User: What surface does this minibinder cover on its target, a thioredoxin family protein from an unclassified Sphingopyxis?

Target: MDIHDADFEQQVLKAEGPVLVDVWAHGCGPCKMVGAGLERIHARDPGAFTLVYANQQDIPEAAARLSVRASPTLILFHDGEEIARRSGALIESQLVNWLDQSLPKS

Starting binder: MERYRRLFRERGAEREFERFVSLYRRAGDEQAASIAAEFADAFMDDDDLFDFFEDLLRELESQ

This is the structural model for those sequences.
């Protein structure tokens, strides 16, 4: 799901359960790799979190508020609050490990 | 690793590749991810090279 600033409150802050926001940019090589890894992870357990994509230029207000400084930046929200973030080029196993350490136990 | 070195050598970037490998191996997890992102942005205009980038990182992580 791709969002803009107008969508952020409803789709990220007010969503039920954990929301993983992938903040990406055009011309960003590792953004494609990380996005593909997240799609594979999410497809294996779609109920574990909601996956949201946000082009940094489409969320200028949210990105400023969140101090997003690198691309891609992954931010995990739960109950309207940021509970974890990670940036950079990550392979699927690194993404899995990070999510395992960061997601609320249920 | 020799396949990836050859790909970068063919593009005149073997020195940059060797520097990246050295920096990545010495870095902690967050710094390594940042170094990999910068390398990808500097040298990965080509979708074919980009397709191999994940495999390169996987090989580096297995060592």
């Amino acid at each position: 799901m791709d969002i803009h600033d107008a969508d952020f409150e409803q789709q990220v802050l007010k969503a039920e359960g954990p929301v993983l926001v992938d903040v990406w940019a055009h011309g960003c090589g590792p953004c494609k790799m990380v996005g593909a890894g997240l799609e594979r992870i999410h497809a294996r357990d779609p109920g574990a979190f909601t996956l949201v994509y946000a082009n940094q230029q489409d969320i200028p207000e949210a990105a400023a508020r969140l101090s997003v400084r690198a691309s891609p930046t992954l931010i995990l929200f739960h109950d309207g609050e940021e509970i974890a973030r990670r940036s950079g080029a990550l392979i699927e196993s690194q993404l899995v490990n990070w999510l395992d350490q960061s997601l609320p136990k249920s | 690793m020799e396949r990836y070195r050859r790909l970068f050598r063919e593009r005149g970037a073997e020195r940059e590749f060797e520097r990246f490998v050295s920096l990545y191996r010495r870095a902690g997890d967050e710094q390594a991810a940042s170094i990999a992102a910068e390398f990808a942005d500097a040298f990965m205009d080509d979708d074919d090279l980009f397709d191999f980038f994940e495999d390169l990182l996987r090989e580096l992580e297995s060592q």

Model: Its third and fourth helices cover a largely nonpolar patch, formed by target Gly29, Pro30 and Met33 and the loop from Gly88 to Ile91, with Lys32 and Arg40 adding positive charge. All structures and outcomes here are computed rather than measured, with each effect judged by comparing predicted interfaces.

User: What does p.Ala33Arg + p.Phe50Tyr do to the binder?

Model: Binder Ala33 touches target Gly88 and Leu90 and shares a backbone hydrogen bond with Ala89, while binder Phe50 rests on target Gly29, Pro30, Lys32 and Met33. The variant ranks worse than the start and has no reliable pose. Either larger side chain might crowd the interface.

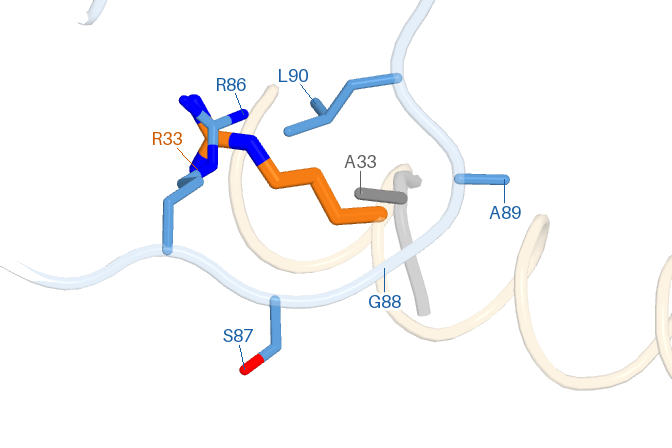
Binder p.Ala33Arg is overlaid on the earlier pose near target Arg86 to Leu90, with the old side chain gray, the new one orange and target residues blue. Here and below, any dashes link polar atoms that lie close in one sampled model; some don't hold up in repeat predictions, and the text doesn't count them.

User: And p.Ala37Asp + p.Arg58Ala?

Model: Binder Ala37 lies against target Gly88, and binder Arg58 grazes target Ile91. This pair scores below the start and cannot be placed confidently. Burying aspartate's charge is a possible cause.

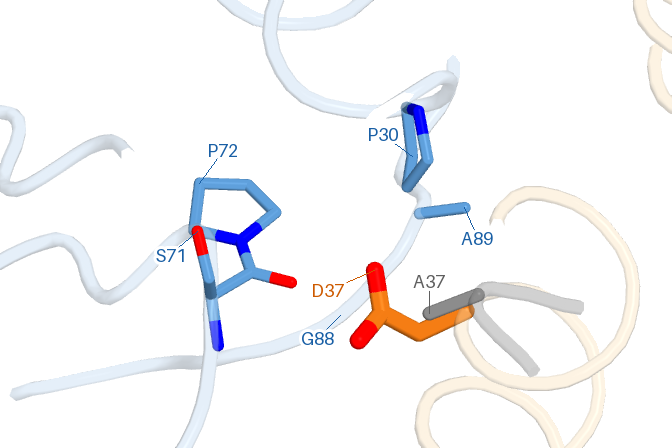
Binder p.Ala37Asp is overlaid on the earlier pose near target Pro30, Gly88 and Ala89.

User: What about p.Glu30Asp + p.Asp47Lys?

Model: Binder Glu30 only brushes target Arg86, and binder Asp47 has no stable partner. The variant ranks worse than the start, with an uncertain pose. Such sparse contacts do not explain why.

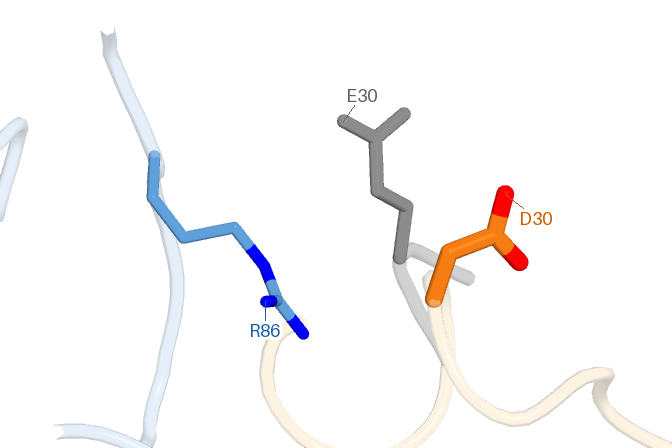
Binder p.Glu30Asp is overlaid on the earlier pose beside target Arg86.

User: How does p.Ala40Lys fare?

Model: Binder Ala40 sits against target Pro30. Lysine scores below the start, and no dependable pose emerges. This snug spot probably cannot house a long, charged side chain.

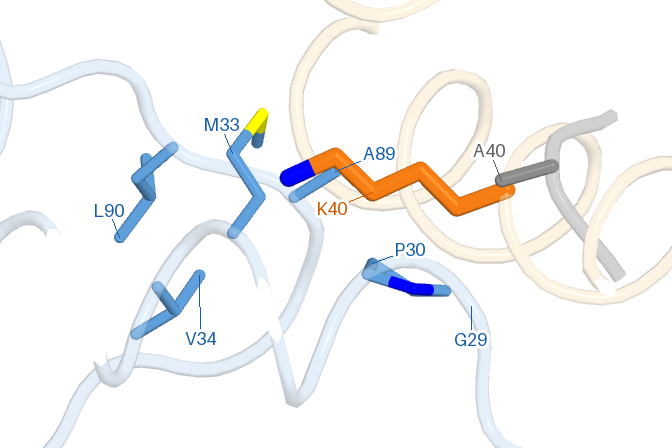
Binder p.Ala40Lys is overlaid on the earlier pose near target Gly29, Pro30 and Met33.

User: And p.Ala37Arg + p.Phe50Glu?

Model: Binder Ala37 meets target Gly88, and binder Phe50 covers the patch around target Met33. Against the start this ranks worse, leaving the placement unresolved. Either new charge could disrupt nonpolar packing.

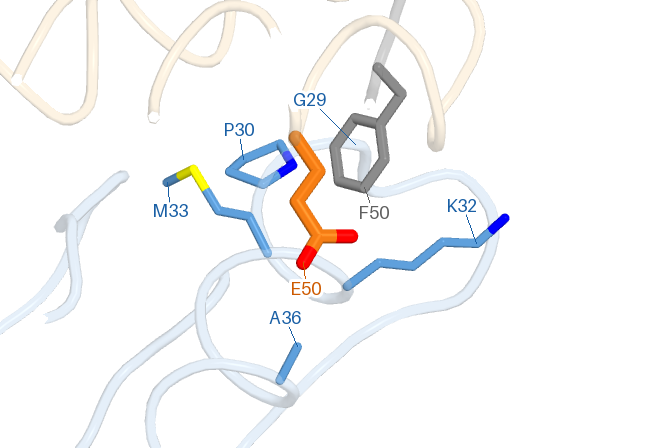
Binder p.Phe50Glu is overlaid on the earlier pose near target Pro30, Lys32 and Met33.

User: What happens with p.Met44Lys + p.Arg58Glu?

Model: Binder Met44 has no lasting contact, and binder Arg58 skims target Ile91. The variant ranks far better and becomes the best design so far.

The pose shifts. Binder Lys44 lies along target Gly27 and Gly29, hydrogen bonds to the Gly27 backbone, and uses its own backbone to bond with target Lys32. Binder Ala36 now meets target Met33, binder Ala37 meets target Pro30, and the backbone of binder Asp29 bonds to target Gln94. The earlier contacts with target Gly88 and Ala89 go. Lys44 may anchor the new pose, whereas binder Glu58 sits near the like charge of target Glu92, but neither mutation is tested alone.

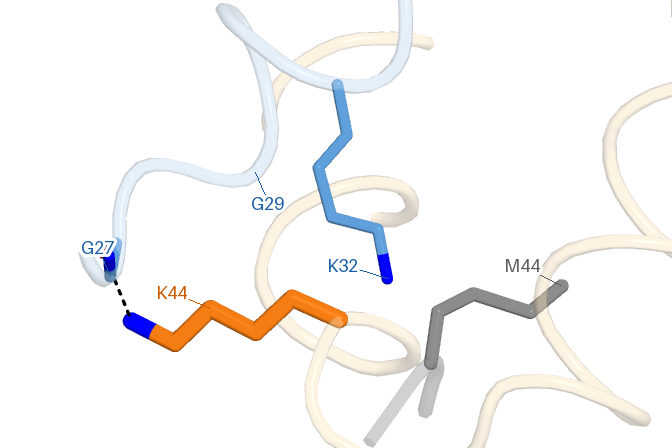
Binder p.Met44Lys appears by target Gly27, Gly29 and Lys32, with the old binder overlaid on the new pose.

User: What does adding p.Glu54Met do?

Model: Binder Glu54 touches target Ala36 and forms a salt bridge with target Arg40. The mutation is expected to enhance affinity and is carried forward. Binder Met54 nestles against target Met33 and Ala36, and its backbone bonds to Arg40. Binder Asp55 takes over the salt bridge, although binder Phe53 leaves target Met33. Methionine probably suits this greasy patch better, while its neighbour preserves the charge pairing.

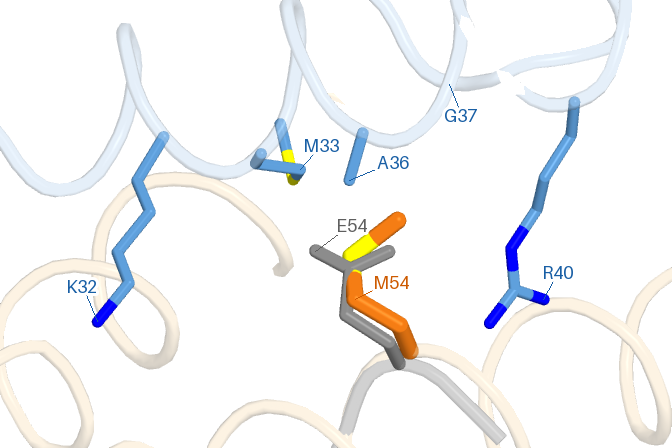
Binder p.Glu54Met is shown with target Met33, Ala36 and Arg40.

User: And p.Phe43Leu?

Model: Binder Phe43 makes no consistent target contact. Leucine ranks worse than the best design so far. It stays off the target too, and binder Glu61 gains a hydrogen bond to the backbone of target Glu92, so the contacts leave the loss unexplained. Packing within the binder may suffer.

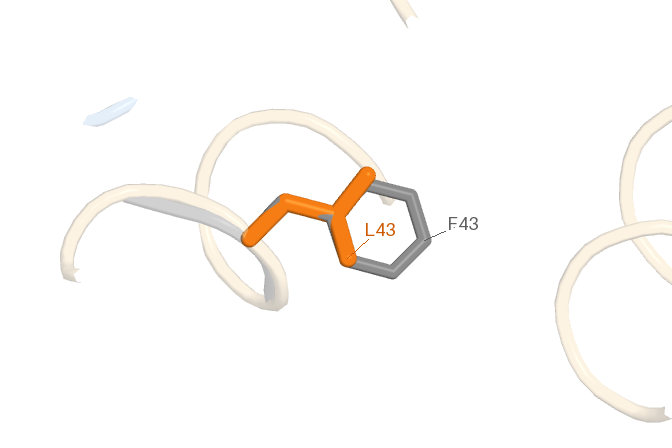
Binder p.Phe43Leu has no target residue close enough to draw.

User: What about p.Glu38Phe?

Model: Binder Glu38 lacks a regular target partner. The ranking is about the same, so the mutation is left behind. Phenylalanine finds no partner either.

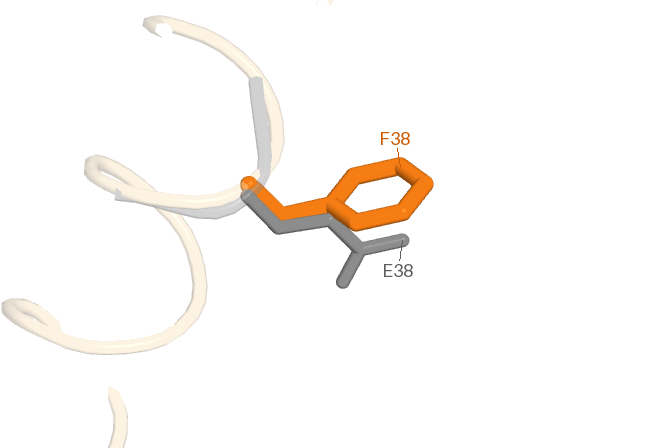
Binder p.Glu38Phe is shown with no target residue nearby.

User: And p.Glu18Asp + p.Glu38Phe?

Model: Neither binder Glu18, in the second helix, nor Glu38 engages the target. The variant scores roughly level with the best design so far and is not kept. Both replacements also stay out of the interface.

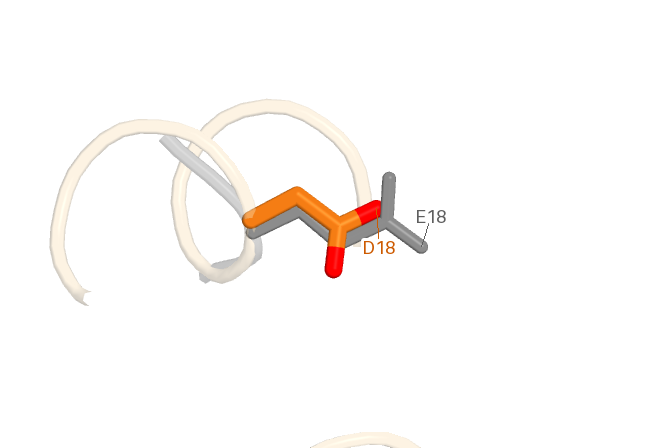
Binder p.Glu18Asp appears without neighbouring target residues.

User: How about p.Ala37Trp + p.Phe50Gln?

Model: Binder Ala37 rests on target Pro30, and binder Phe50 on target Lys32 and Met33. This scores far below the best design so far, without a credible pose. Tryptophan may be too bulky, glutamine too polar, or both.

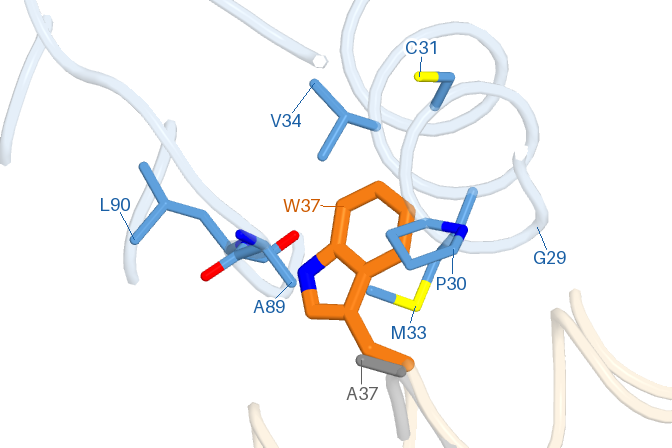
Binder p.Ala37Trp is overlaid on the earlier pose near target Pro30, Met33 and Ala89.

User: What does p.Asp29Asn change?

Model: Binder Asp29 hydrogen bonds through its backbone to target Gln94. Predicted affinity is essentially unchanged, and aspartate stays. Asparagine makes the same bond, presumably because it does not involve the side chain.

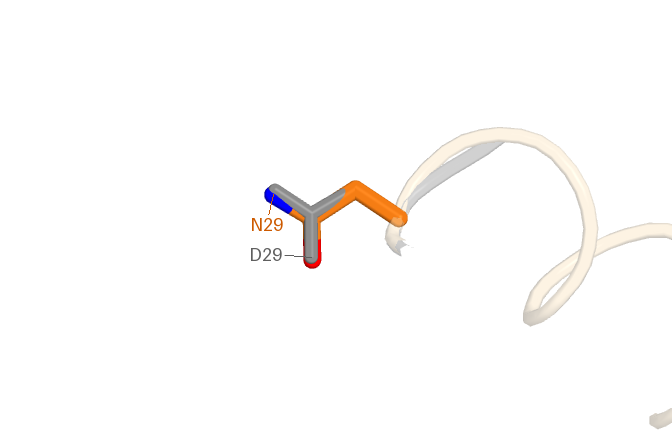
Binder p.Asp29Asn is shown with no target residue in drawing range.

User: And p.Gln31Asn?

Model: Binder Gln31 has no persistent target contact. The variant roughly ties with the best design so far and is set aside. The shorter amide likewise makes none.

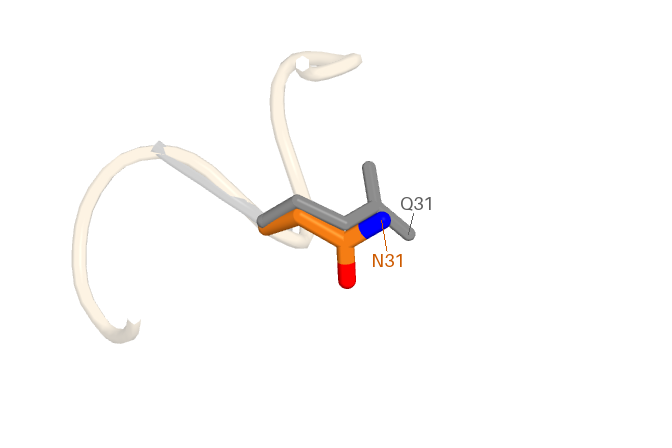
Binder p.Gln31Asn appears with no target residue close by.

User: What about p.Asp55Gln + p.Glu58Ala?

Model: At this stage binder Asp55 forms a salt bridge with target Arg40, and binder Glu58 pairs with target Arg40 and Arg44. The mutations are expected to reduce affinity. Neither replacement holds a contact. Binder Leu57 gains target Ile91 and binder Glu61 bonds to the backbone of target Glu92, but the lost charge pairing seems to matter more.

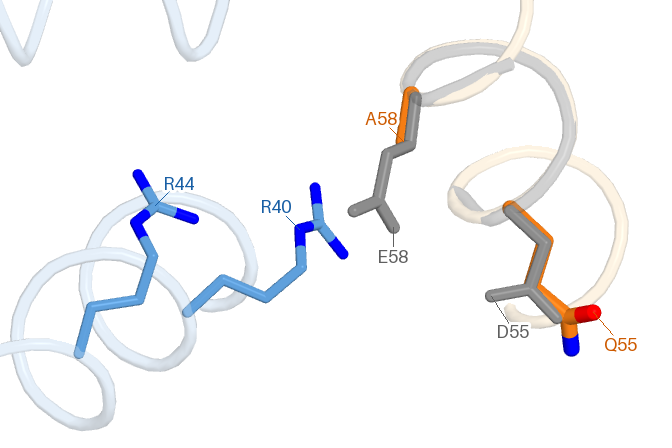
Binder p.Asp55Gln + p.Glu58Ala is shown with target Arg40 and Arg44.

User: And p.Ala40Pro + p.Phe50Ile?

Model: Binder Ala40 touches target Gly29 and Met33, and binder Phe50 touches target Lys32 and Met33. The variant ranks far worse, with no trustworthy placement. Proline may distort the third helix, and isoleucine may not fill the ring's space.

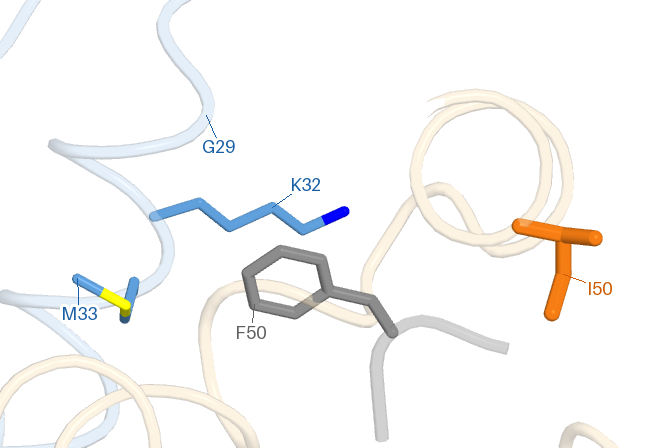
Binder p.Phe50Ile is overlaid on the earlier pose near target Gly29, Lys32 and Met33.

User: How does p.Tyr4Phe + p.Ala36Met fare?

Model: Binder Tyr4, in the first helix, has no settled target contact, while binder Ala36 touches target Met33. The pair scores above the best design so far and replaces it. Binder Met36 reaches target Ala89 and Leu90, while binder Phe4 stays off the target.

Binder Ala40 trades target Met33 for Pro30, binder Phe53 regains target Met33, and binder Leu57 meets target Ile91. Binder Asp29 and Ala37 lose their contacts. Methionine's reach across the nonpolar loop is the likelier cause, though it is not isolated.

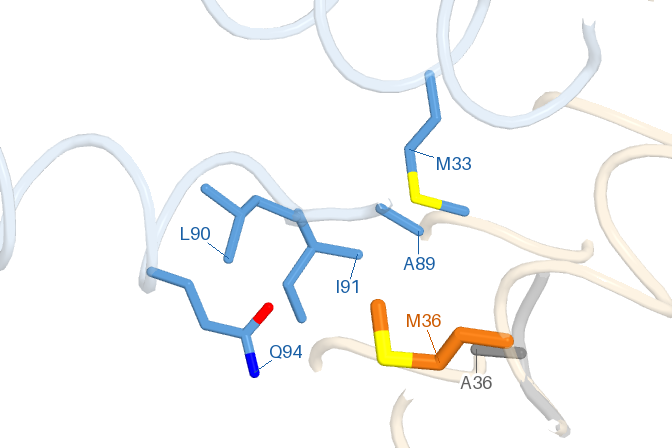
Binder p.Ala36Met appears by target Met33, Ala89 and Leu90, with the old binder overlaid on the new pose.

User: And p.Phe50Asp?

Model: Binder Phe50 still lies against target Lys32 and Met33. Aspartate is expected to reduce affinity sharply, and the pose becomes unreliable. Even beside a lysine, a short acid apparently cannot replace the ring's broad nonpolar surface.

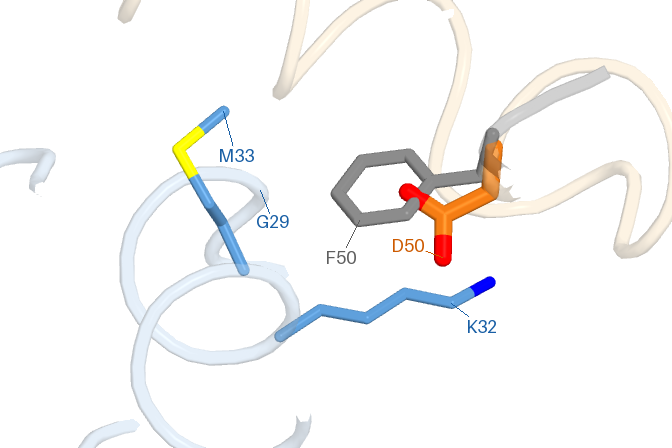
Binder p.Phe50Asp is overlaid on the earlier pose near target Gly29, Lys32 and Met33.

User: Which design is best overall?

Model: The one carrying p.Tyr4Phe + p.Ala36Met + p.Met44Lys + p.Glu54Met + p.Arg58Glu ranks far better than the start and has a confidently predicted interface.

Its sequence is: MERFRRLFRERGAEREFERFVSLYRRAGDEQAASIMAEFADAFKDDDDLFDFFMDLLEELESQ

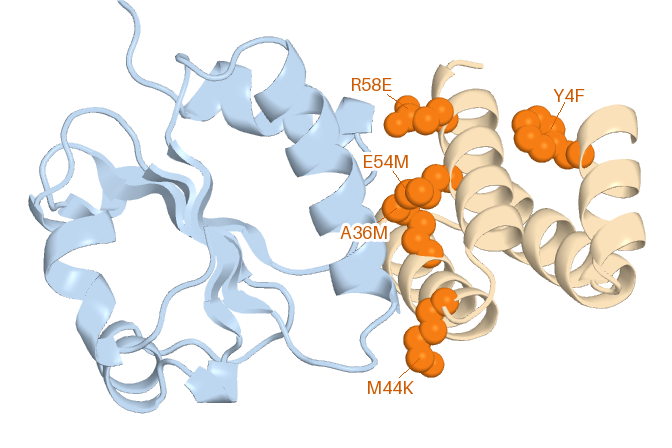
The whole complex shows the target in pale blue and the binder in pale orange, with side chains changed from the start as orange spheres.

User: What does this target want from a binder?

Model: The predictions favor a nonpolar centre: binder Phe50, Phe53 and Met54 around target Met33, and binder Met36 and Leu57 along target Ala89 to Ile91. They also favor a small residue, binder Ala40, against target Gly29 and Pro30.

At the edges they favor polar partners. Binder Asp41 and Lys44 engage the loop around target Gly29, and binder Asp47 pairs with target Lys32. Binder Glu58 ends up hydrogen bonding to target Glu92 and Ser93, and joins binder Glu61 against target Ile91.

They disfavor lysine at binder position 40, aspartate at 50, leucine at 43, and removing the acids at 55 and 58 together. Every other replacement of binder Phe50, and bulk or charge at binder Ala37, also ranks worse, but always alongside another mutation, so those warnings are less certain.